Designing a minibinder for a clostridial CarD-like protein

A tyrosine sits on a strand of the target, offering a partner both an aromatic ring to lean against and a backbone to pair with. The target is a CarD-like/TRCF RNAP-interacting domain-containing protein from Clostridia, or possibly one domain of it, and its partner here is a 74-residue minibinder. Every structure and binding effect described below is computed, not measured.

Target sequence: MYSVGQYVVCGNKGVCTVEDITTLDISGVDKAKLYYILKPQYITASTVYVPVENAASLREVLTREQAERLVSRIPEIDPLKISNEKLVEQEYRSCMRSNDSTEWVRVIKTIHGRRQKRLQAGRKETAVDGRYYKQAEDSLYGELAVALGMDRSQVCSYIADRLQGKAPV

Starting binder: SAQQRLELEVLEIALREFNKHYTLEDAYRGPTGHYYVALARGRRYRARLEVEAVFRTDDETFILDMRELAPGEQ

Here is the predicted structure of the unmutated complex.
């Protein structure tokens, strides 16, 4: 049971704050059913409504230790294996809808590798890759910022610094 | 009718989000696919919202992305 004021992670909206826990008086919604009312940390005009009794799609933000461990393990996280180009967006969407920051890292690494191969072949990045890279990066960096107690703009430099001394590529 | 259910839920959520004392004056879907909701409280106070509502496939979680329009904005 999450508390008002707590940080939680909600699928592709990233880190949210629990603003309230209340019922909703709208058509088609059980008037006795409690909802978490969530405000995304980095999206000021978005509100997420999640039933309290079915909140398995939410999780707590990583602890500092968990965040540091995730960052150190980035070189060991395998990119997605996508054998059919027609399924690329579906695979990314599945990863982004999960509450699993490792899956978000997999999306980022997959697109990073595809960018390099396409650049070597003289090709531009696909629109799909561009969209999902930004979404995955926003979700991951947003969570790491909260977990590590730093500004989101500092997260990329932090990761680069941590991996230079330990990064088998 | 799936769109009609979405529109009804958007209107009801928008009304509650901006205060239980508002009344709904108008609601329609614009050319970009956003919904526009006009709310009133008394004779002088009005709010106009641009709304996008997204429902999760589990049909129990929904996301309401709202922006209050500036006076005269369309």
């Amino acid at each position: 049971m999450y508390s008002v004021g707590q940080y939680v992670v909600c699928g592709n909206k990233g880190v949210c704050t629990v603003e309230d826990i209340t019922t909703l008086d709208i058509s088609g919604v059980d008037k006795a059913k409690l909802y978490y009312i969530l405000k995304p940390q980095y999206i000021t005009a978005s509100t997420v409504y999640v039933p309290v009794e079915n909140a398995a799609s939410l999780r707590e933000v990583l602890t500092r230790e968990q965040a540091e461990r995730l960052v150190s393990r980035i070189p060991e996280i395998d990119p997605l294996k996508i054998s059919n180009e027609k399924l690329v967006e579906q695979e990314y969407r599945s990863c982004m809808r999960s509450n699993d920051s490792t899956e978000w890292v997999r999306v980022i690494k997959t697109i990073h590798g595809r960018r390099q191969k396409r650049l070597q072949a003289g090709r531009k990045e696909t629109a799909v890759d561009g969209r999902y890279y930004k979404q995955a990066e926003d979700s991951l960096y947003g969570e790491l910022a909260v977990a590590l107690g730093m500004d989101r703009s500092q997260v990329c430099s932090y990761i680069a610094d941590r991996l230079q001394g330990k990064a088998p590529v | 009718s799936a769109q009609q259910r979405l529109e009804l839920e958007v209107l009801e959520i928008a009304l509650r989000e901006f205060n239980k004392h508002y009344t709904l004056e108008d609601a329609y879907r614009g050319p970009t696919g956003h919904y526009y909701v006009a709310l009133a409280r008394g004779r002088r106070y009005r709010a106009r919202l641009e709304v996008e509502a997204v429902f999760r496939t589990d049909d129990e979680t929904f996301i309401l992305d709202m922006r209050e329009l500036a006076p005269g904005e369309q």

The binder's third strand runs alongside that target strand, with backbone hydrogen bonds joining binder Phe62, Leu64 and Met66 to target Tyr49, Thr47 and Ala45, respectively. On the binder's first helix, Ile13 rests against target Ile26, and Arg16 hydrogen bonds to the backbone of target Asp25. Each trial makes replacements in the best binder so far, called the reference, and is compared with it.

What does E60R+I63H do to the starting design? Both positions lie on the third strand, where Glu60 forms a salt bridge with target Lys33 and Ile63 sits against target Lys13 and Val48.

Prediction: The variant ranks lower and cannot be placed reliably on the target. Arginine may repel Lys33, though the histidine could also contribute.

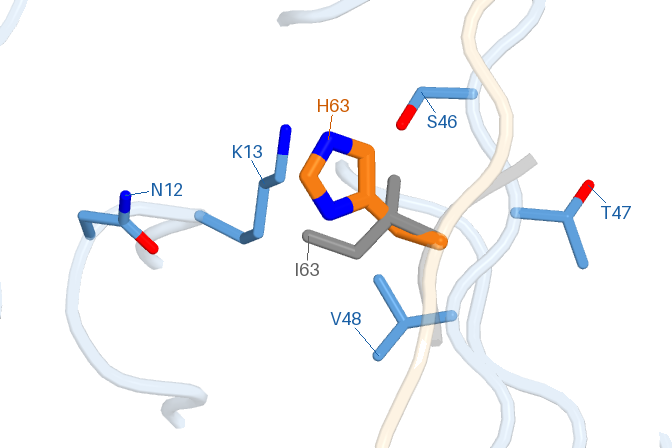
I63H near target Lys13, Thr47 and Val48, with the old side chain gray, the new one orange and target residues blue, as in all close-ups. The close-ups each come from a single predicted structure, whose polar contacts are dashed; only those that persist from model to model count as bonds in the text.

How does E12H+L64D fare? Glu12, on the first helix, has no lasting contact with the target, while Leu64 pairs through its backbone with target Thr47.

Prediction: It scores below the reference, and its placement is uncertain. Aspartate generally suits strands poorly and might disturb the pairing, but neither replacement is tested alone.

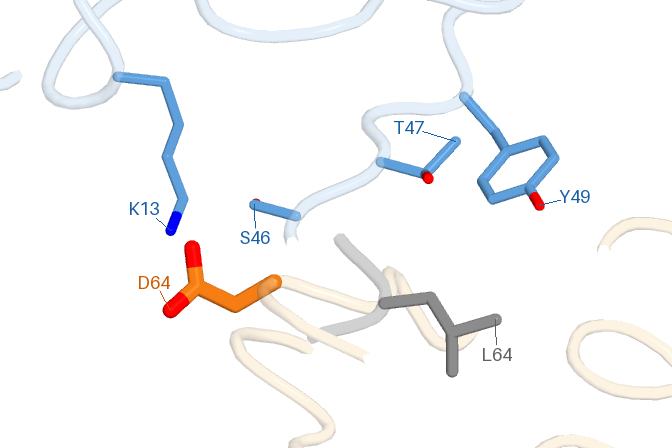
L64D, overlaid on the reference pose, near target Ser46, Thr47 and Tyr49.

What follows from E60I+I63L? A hydrocarbon side chain replaces the glutamate that bridges to target Lys33, and the isoleucine against target Lys13 and Val48 becomes its isomer.

Prediction: This pair ranks lower, with no dependable binding geometry. The missing salt bridge and the altered branching at binder position 63 are both plausible causes.

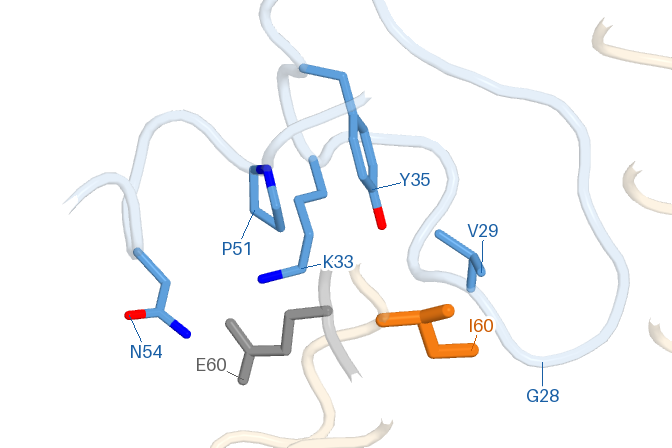
E60I near target Val29, Lys33, Tyr35 and Pro51.

Where does L8V+E60R land? Leu8, on the first helix, makes no consistent target contact, and Glu60 again gives up the negative charge that pairs with target Lys33.

Prediction: The design scores below the reference and finds no clear position. Both variants carrying Arg60 fall back, which fits charge repulsion without isolating it.

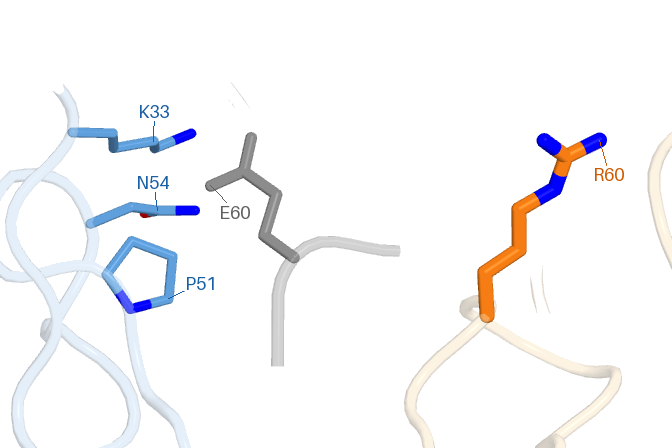
E60R, overlaid on the reference pose, near target Lys33, Pro51 and Asn54.

What happens with E60V+D65G? Both acidic residues belong to the third strand: Glu60 pairs with target Lys33, while Asp65 forms a salt bridge with target Lys13 and a hydrogen bond with target Ser46.

Prediction: It ranks lower, and its contacts cannot be trusted. Removing the acids probably costs attraction to the lysines, and glycine may loosen the strand.

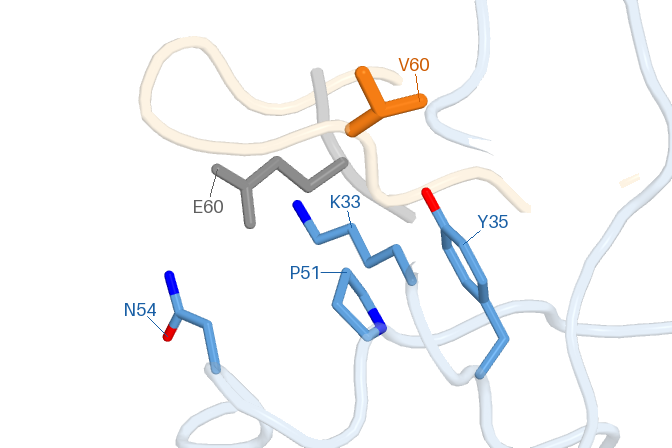
E60V near target Lys33, Tyr35, Pro51 and Asn54.

How does the strand respond to F62L+M66I? Phe62 lays its ring against target Leu24, Tyr35 and Tyr49, and Met66 meets target Ala45 through its backbone.

Prediction: The variant ranks about level, so the reference stays. Both positions keep their backbone bonds, and Leu62 still leans on Tyr49, though no longer on Leu24 or Tyr35. Binder Arg56 also comes near the similarly charged target Arg97. The phenyl ring appears dispensable in this setting.

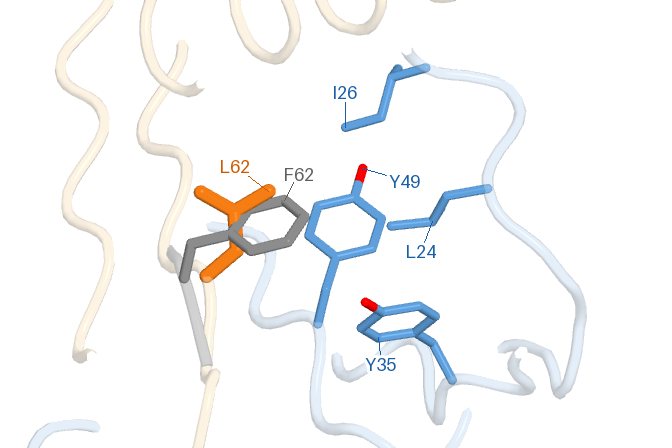
F62L near target Leu24, Ile26, Tyr35 and Tyr49.

What about F62I+I63T? This trial changes the ring that meets target Leu24, Tyr35 and Tyr49, along with the neighboring isoleucine against target Lys13 and Val48.

Prediction: It ranks higher and becomes the reference, carrying both replacements forward. Ile62 keeps the backbone bond and side-chain contact with Tyr49, while Thr63 only grazes target Lys13, Thr47 and Val48. These sparser contacts do not explain the gain. Both new residues branch close to the backbone, a shape that favors strands and may help here.

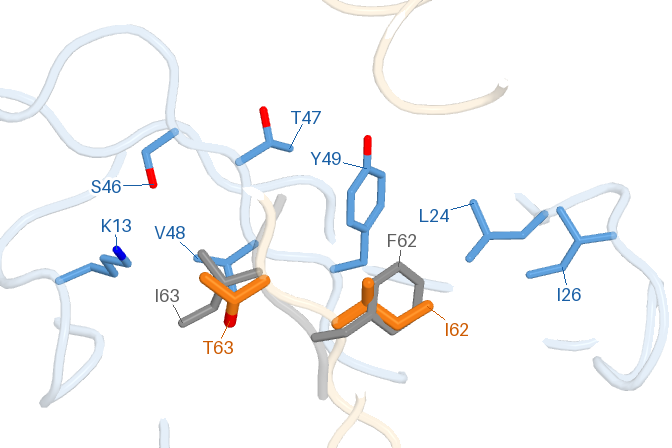
F62I+I63T near target Lys13, Leu24, Val48 and Tyr49.

What does I62Y+D65T do to this reference? Ile62 pairs with and rests against target Tyr49, and Asp65 engages target Lys13 and Ser46.

Prediction: The result scores below the reference, without a reliable placement. Threonine cannot form the salt bridge and tyrosine needs more room, so either could be responsible.

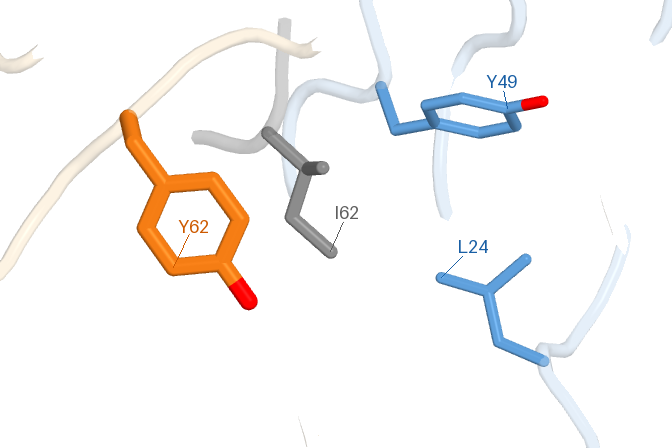
I62Y, overlaid on the reference pose, near target Leu24 and Tyr49.

How does D59N+D65T compare? Asp59, in the loop before the third strand, brushes target Pro51, Asn54 and Ser57, while Asp65 bonds with target Lys13 and Ser46.

Prediction: It ranks far lower, and how it would sit is unclear. Losing negative charge beside a lysine-bearing surface may weaken the predicted binding.

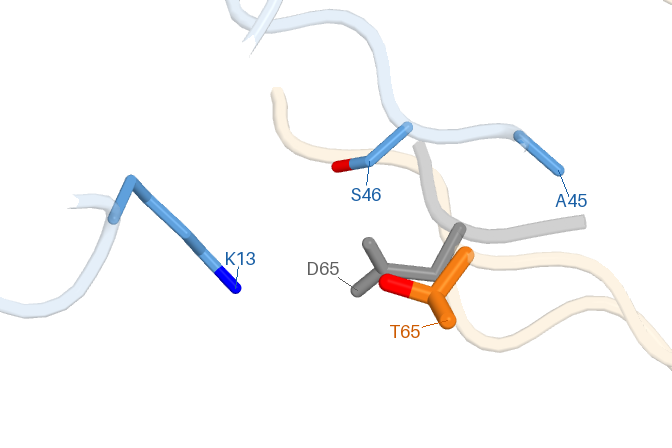
D65T near target Lys13, Ala45 and Ser46.

What comes of E9T+F18N, both on the first helix? In the reference, Glu9 lies against target Ile26 and Ser27 and hydrogen bonds to the serine's side chain and backbone. Phe18 has no persistent target contact.

Prediction: This design scores far below the reference, with no settled arrangement. Threonine may be too short to reach Ser27, and replacing phenylalanine with a polar residue could unsettle the binder's own fold.

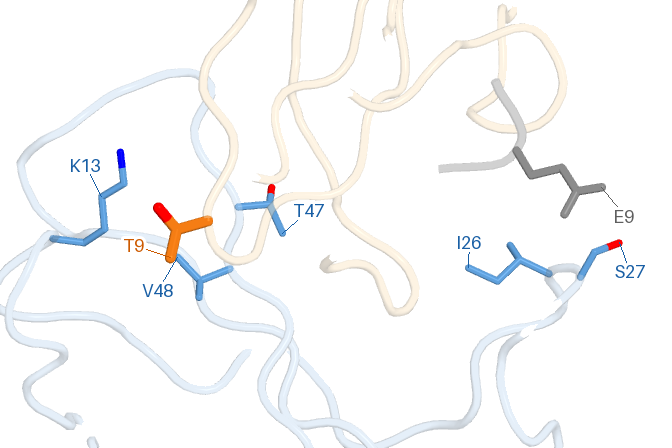
E9T, overlaid on the reference pose, with target Lys13, Ile26 and Ser27.

What is the effect of T61Y+L64A on the third strand? Thr61 lightly contacts the target from Val48 through Pro51, and the backbone of Leu64 hydrogen bonds to target Ser46 and Thr47.

Prediction: The variant ranks far lower, and no trustworthy complex emerges. Tyrosine might crowd the paired strands, while alanine offers less hydrophobic support and a weaker preference for strands.

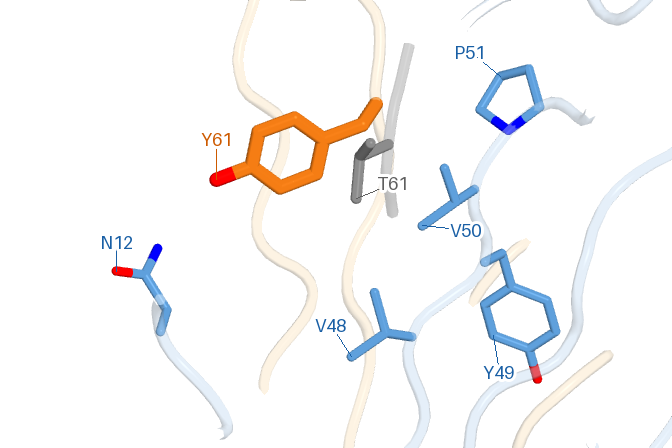
T61Y, overlaid on the reference pose, near target Val48, Tyr49, Val50 and Pro51.

Where does I62T+T63L rank? Ile62 sits against target Tyr49, and Thr63 skims target Lys13, Thr47 and Val48.

Prediction: Far lower, with its position on the target in doubt. The pair reverses the order of hydrophobic and polar side chains, and a small threonine may cover Tyr49 poorly. Binder Leu63 also appears in an earlier lower-ranked variant, so it may share the blame.

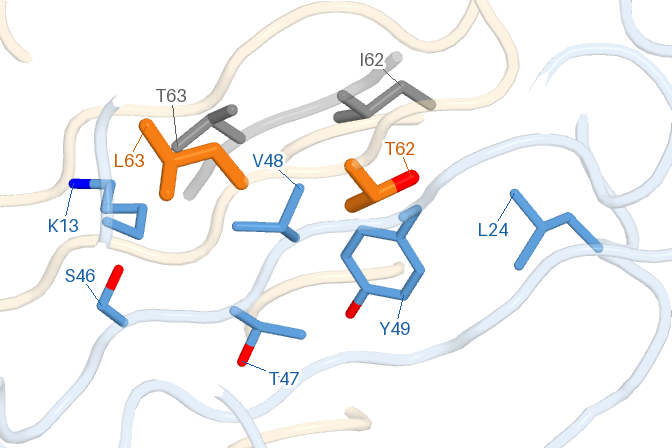
I62T+T63L, overlaid on the reference pose, near target Lys13, Val48 and Tyr49.

What does F18L+D65N bring? Phe18 has no regular partner on the target, whereas Asp65 has its salt bridge to target Lys13 and hydrogen bond to target Ser46.

Prediction: It scores about even with the reference and is not kept. Leu18 likewise makes no lasting contact, Asn65 hydrogen bonds to both Lys13 and Ser46, and binder Met66 now rests against target Ala45. This suggests that hydrogen bonding can stand in for charge at position 65.

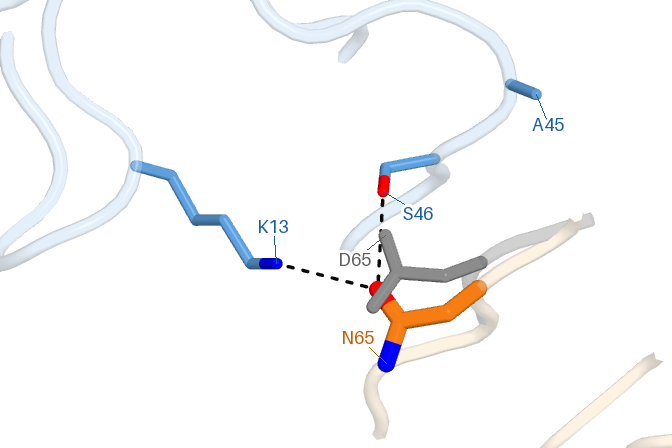
D65N near target Lys13, Ala45 and Ser46.

How does A14V+I62Y turn out? Ala14, on the first helix, lacks a stable target contact, and Ile62 meets target Tyr49 through both backbone and side chain.

Prediction: The pair ranks lower and gives no reliable contacts to interpret. Valine may strain the helix or its packing, but its effect cannot be separated from the tyrosine's.

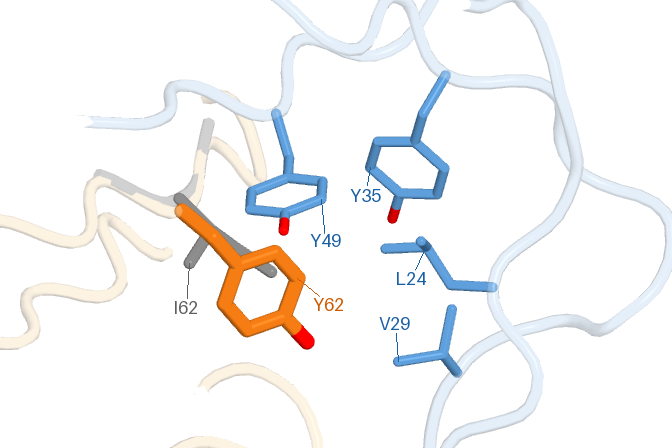
I62Y near target Leu24, Val29, Tyr35 and Tyr49.

What changes with L6M+E9H on the first helix? Leu6 grazes target Ile26 and Ser27, while Glu9 lies against both and hydrogen bonds to the serine.

Prediction: The variant ranks about the same, leaving the reference in place. Met6 reaches target Gly28 and Val29, and His9 stays against Ile26 and Ser27 without the hydrogen bonds. Added packing may offset the lost polar contacts.

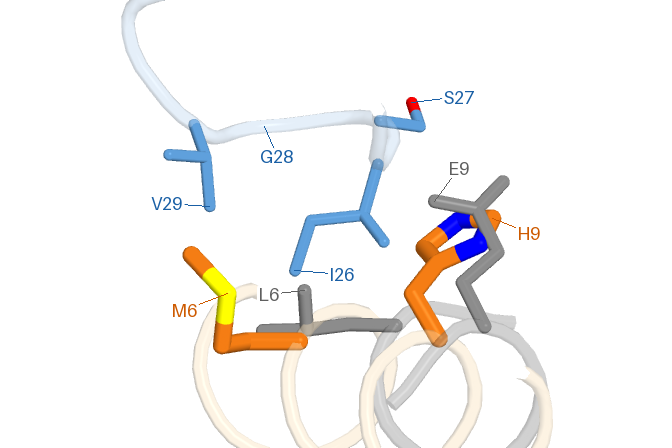
L6M+E9H near target Ile26, Ser27, Gly28 and Val29.

What results from L39P+I62Y? Leu39 lies in a binder loop with no sustained target contact, and Ile62 pairs with and leans on target Tyr49.

Prediction: It scores far above the reference and takes its place. Tyr62 keeps the backbone bond and nestles against target Val29, Tyr35 and Tyr49, while Pro39 has no lasting target contact. The binder shifts, and its Glu9 loses contact with target Ile26 and its hydrogen bonds to target Ser27. Binder Gln4 now hydrogen bonds to target Asp20 and meets target Ile37, while binder Glu7 approaches the like charge of target Glu19.

The broad ring seems to suit this aromatic patch, yet the same tyrosine ranks lower alongside D65T or A14V. Proline may stiffen its loop in a way that accommodates the ring, or those other replacements may have masked a benefit. Neither L39P nor I62Y can take the credit alone.

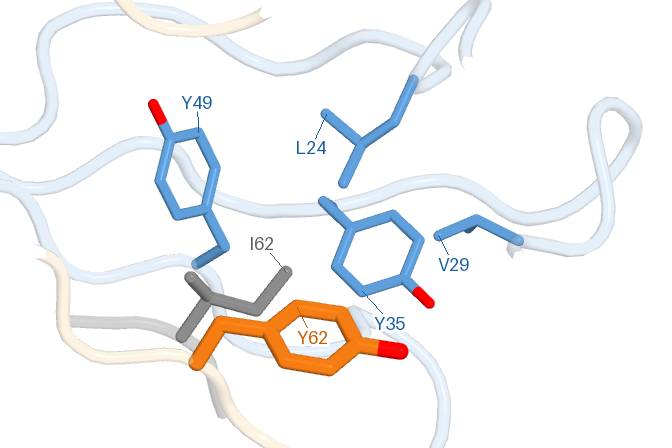
I62Y with target Leu24, Val29, Tyr35 and Tyr49.

The best design overall carries L39P+F62Y+I63T relative to the start. It ranks far higher than the starting binder, and its interface is predicted with confidence.

Final binder: SAQQRLELEVLEIALREFNKHYTLEDAYRGPTGHYYVAPARGRRYRARLEVEAVFRTDDETYTLDMRELAPGEQ

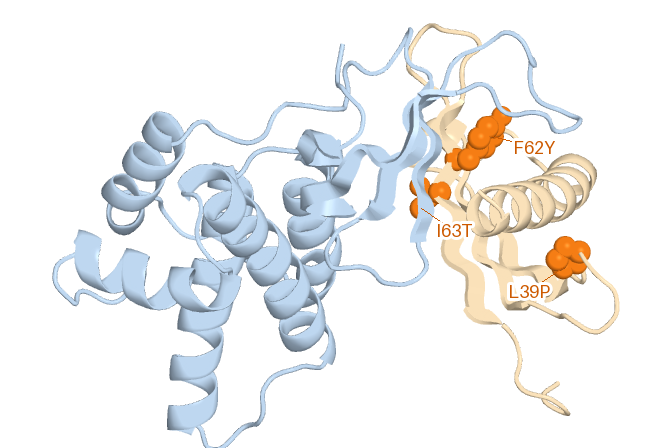
The whole final complex, with the target pale blue, the binder pale orange and side chains that differ from the start as orange spheres.

The predictions favor a binder strand whose positions 62, 64 and 66 pair with the backbone of target Tyr49, Thr47 and Ala45. Position 62 appears to need a sizeable hydrophobic or aromatic side chain against Tyr49, with tyrosine ranking highest when accompanied by Pro39. The best design has threonine at 63 against target Lys13 and leucine at 64. At 65, either aspartate or asparagine can hydrogen bond to target Ser46.

Around that strand in the final model, binder Leu8 and Leu11 also cover target Tyr49, binder Glu12 engages target Ile26 and Ser27, and binder Gln4 reaches target Asp20. The binder's Val54, Thr57 and Asp59 gather around target Asn54. Acidic side chains answer the target's lysines, with binder Glu7, Glu50 and Asp59 bridging to Lys39, Lys13 and Lys33, respectively.

The predictions disfavor variants with arginine or a hydrophobic residue in place of binder Glu60, threonine at 62, leucine or histidine at 63, aspartate or alanine at 64, and glycine or threonine at 65. Variants containing D59N, T61Y or E9T+F18N rank far lower. All of these warnings come from paired replacements, so they apply most firmly to the combinations tried.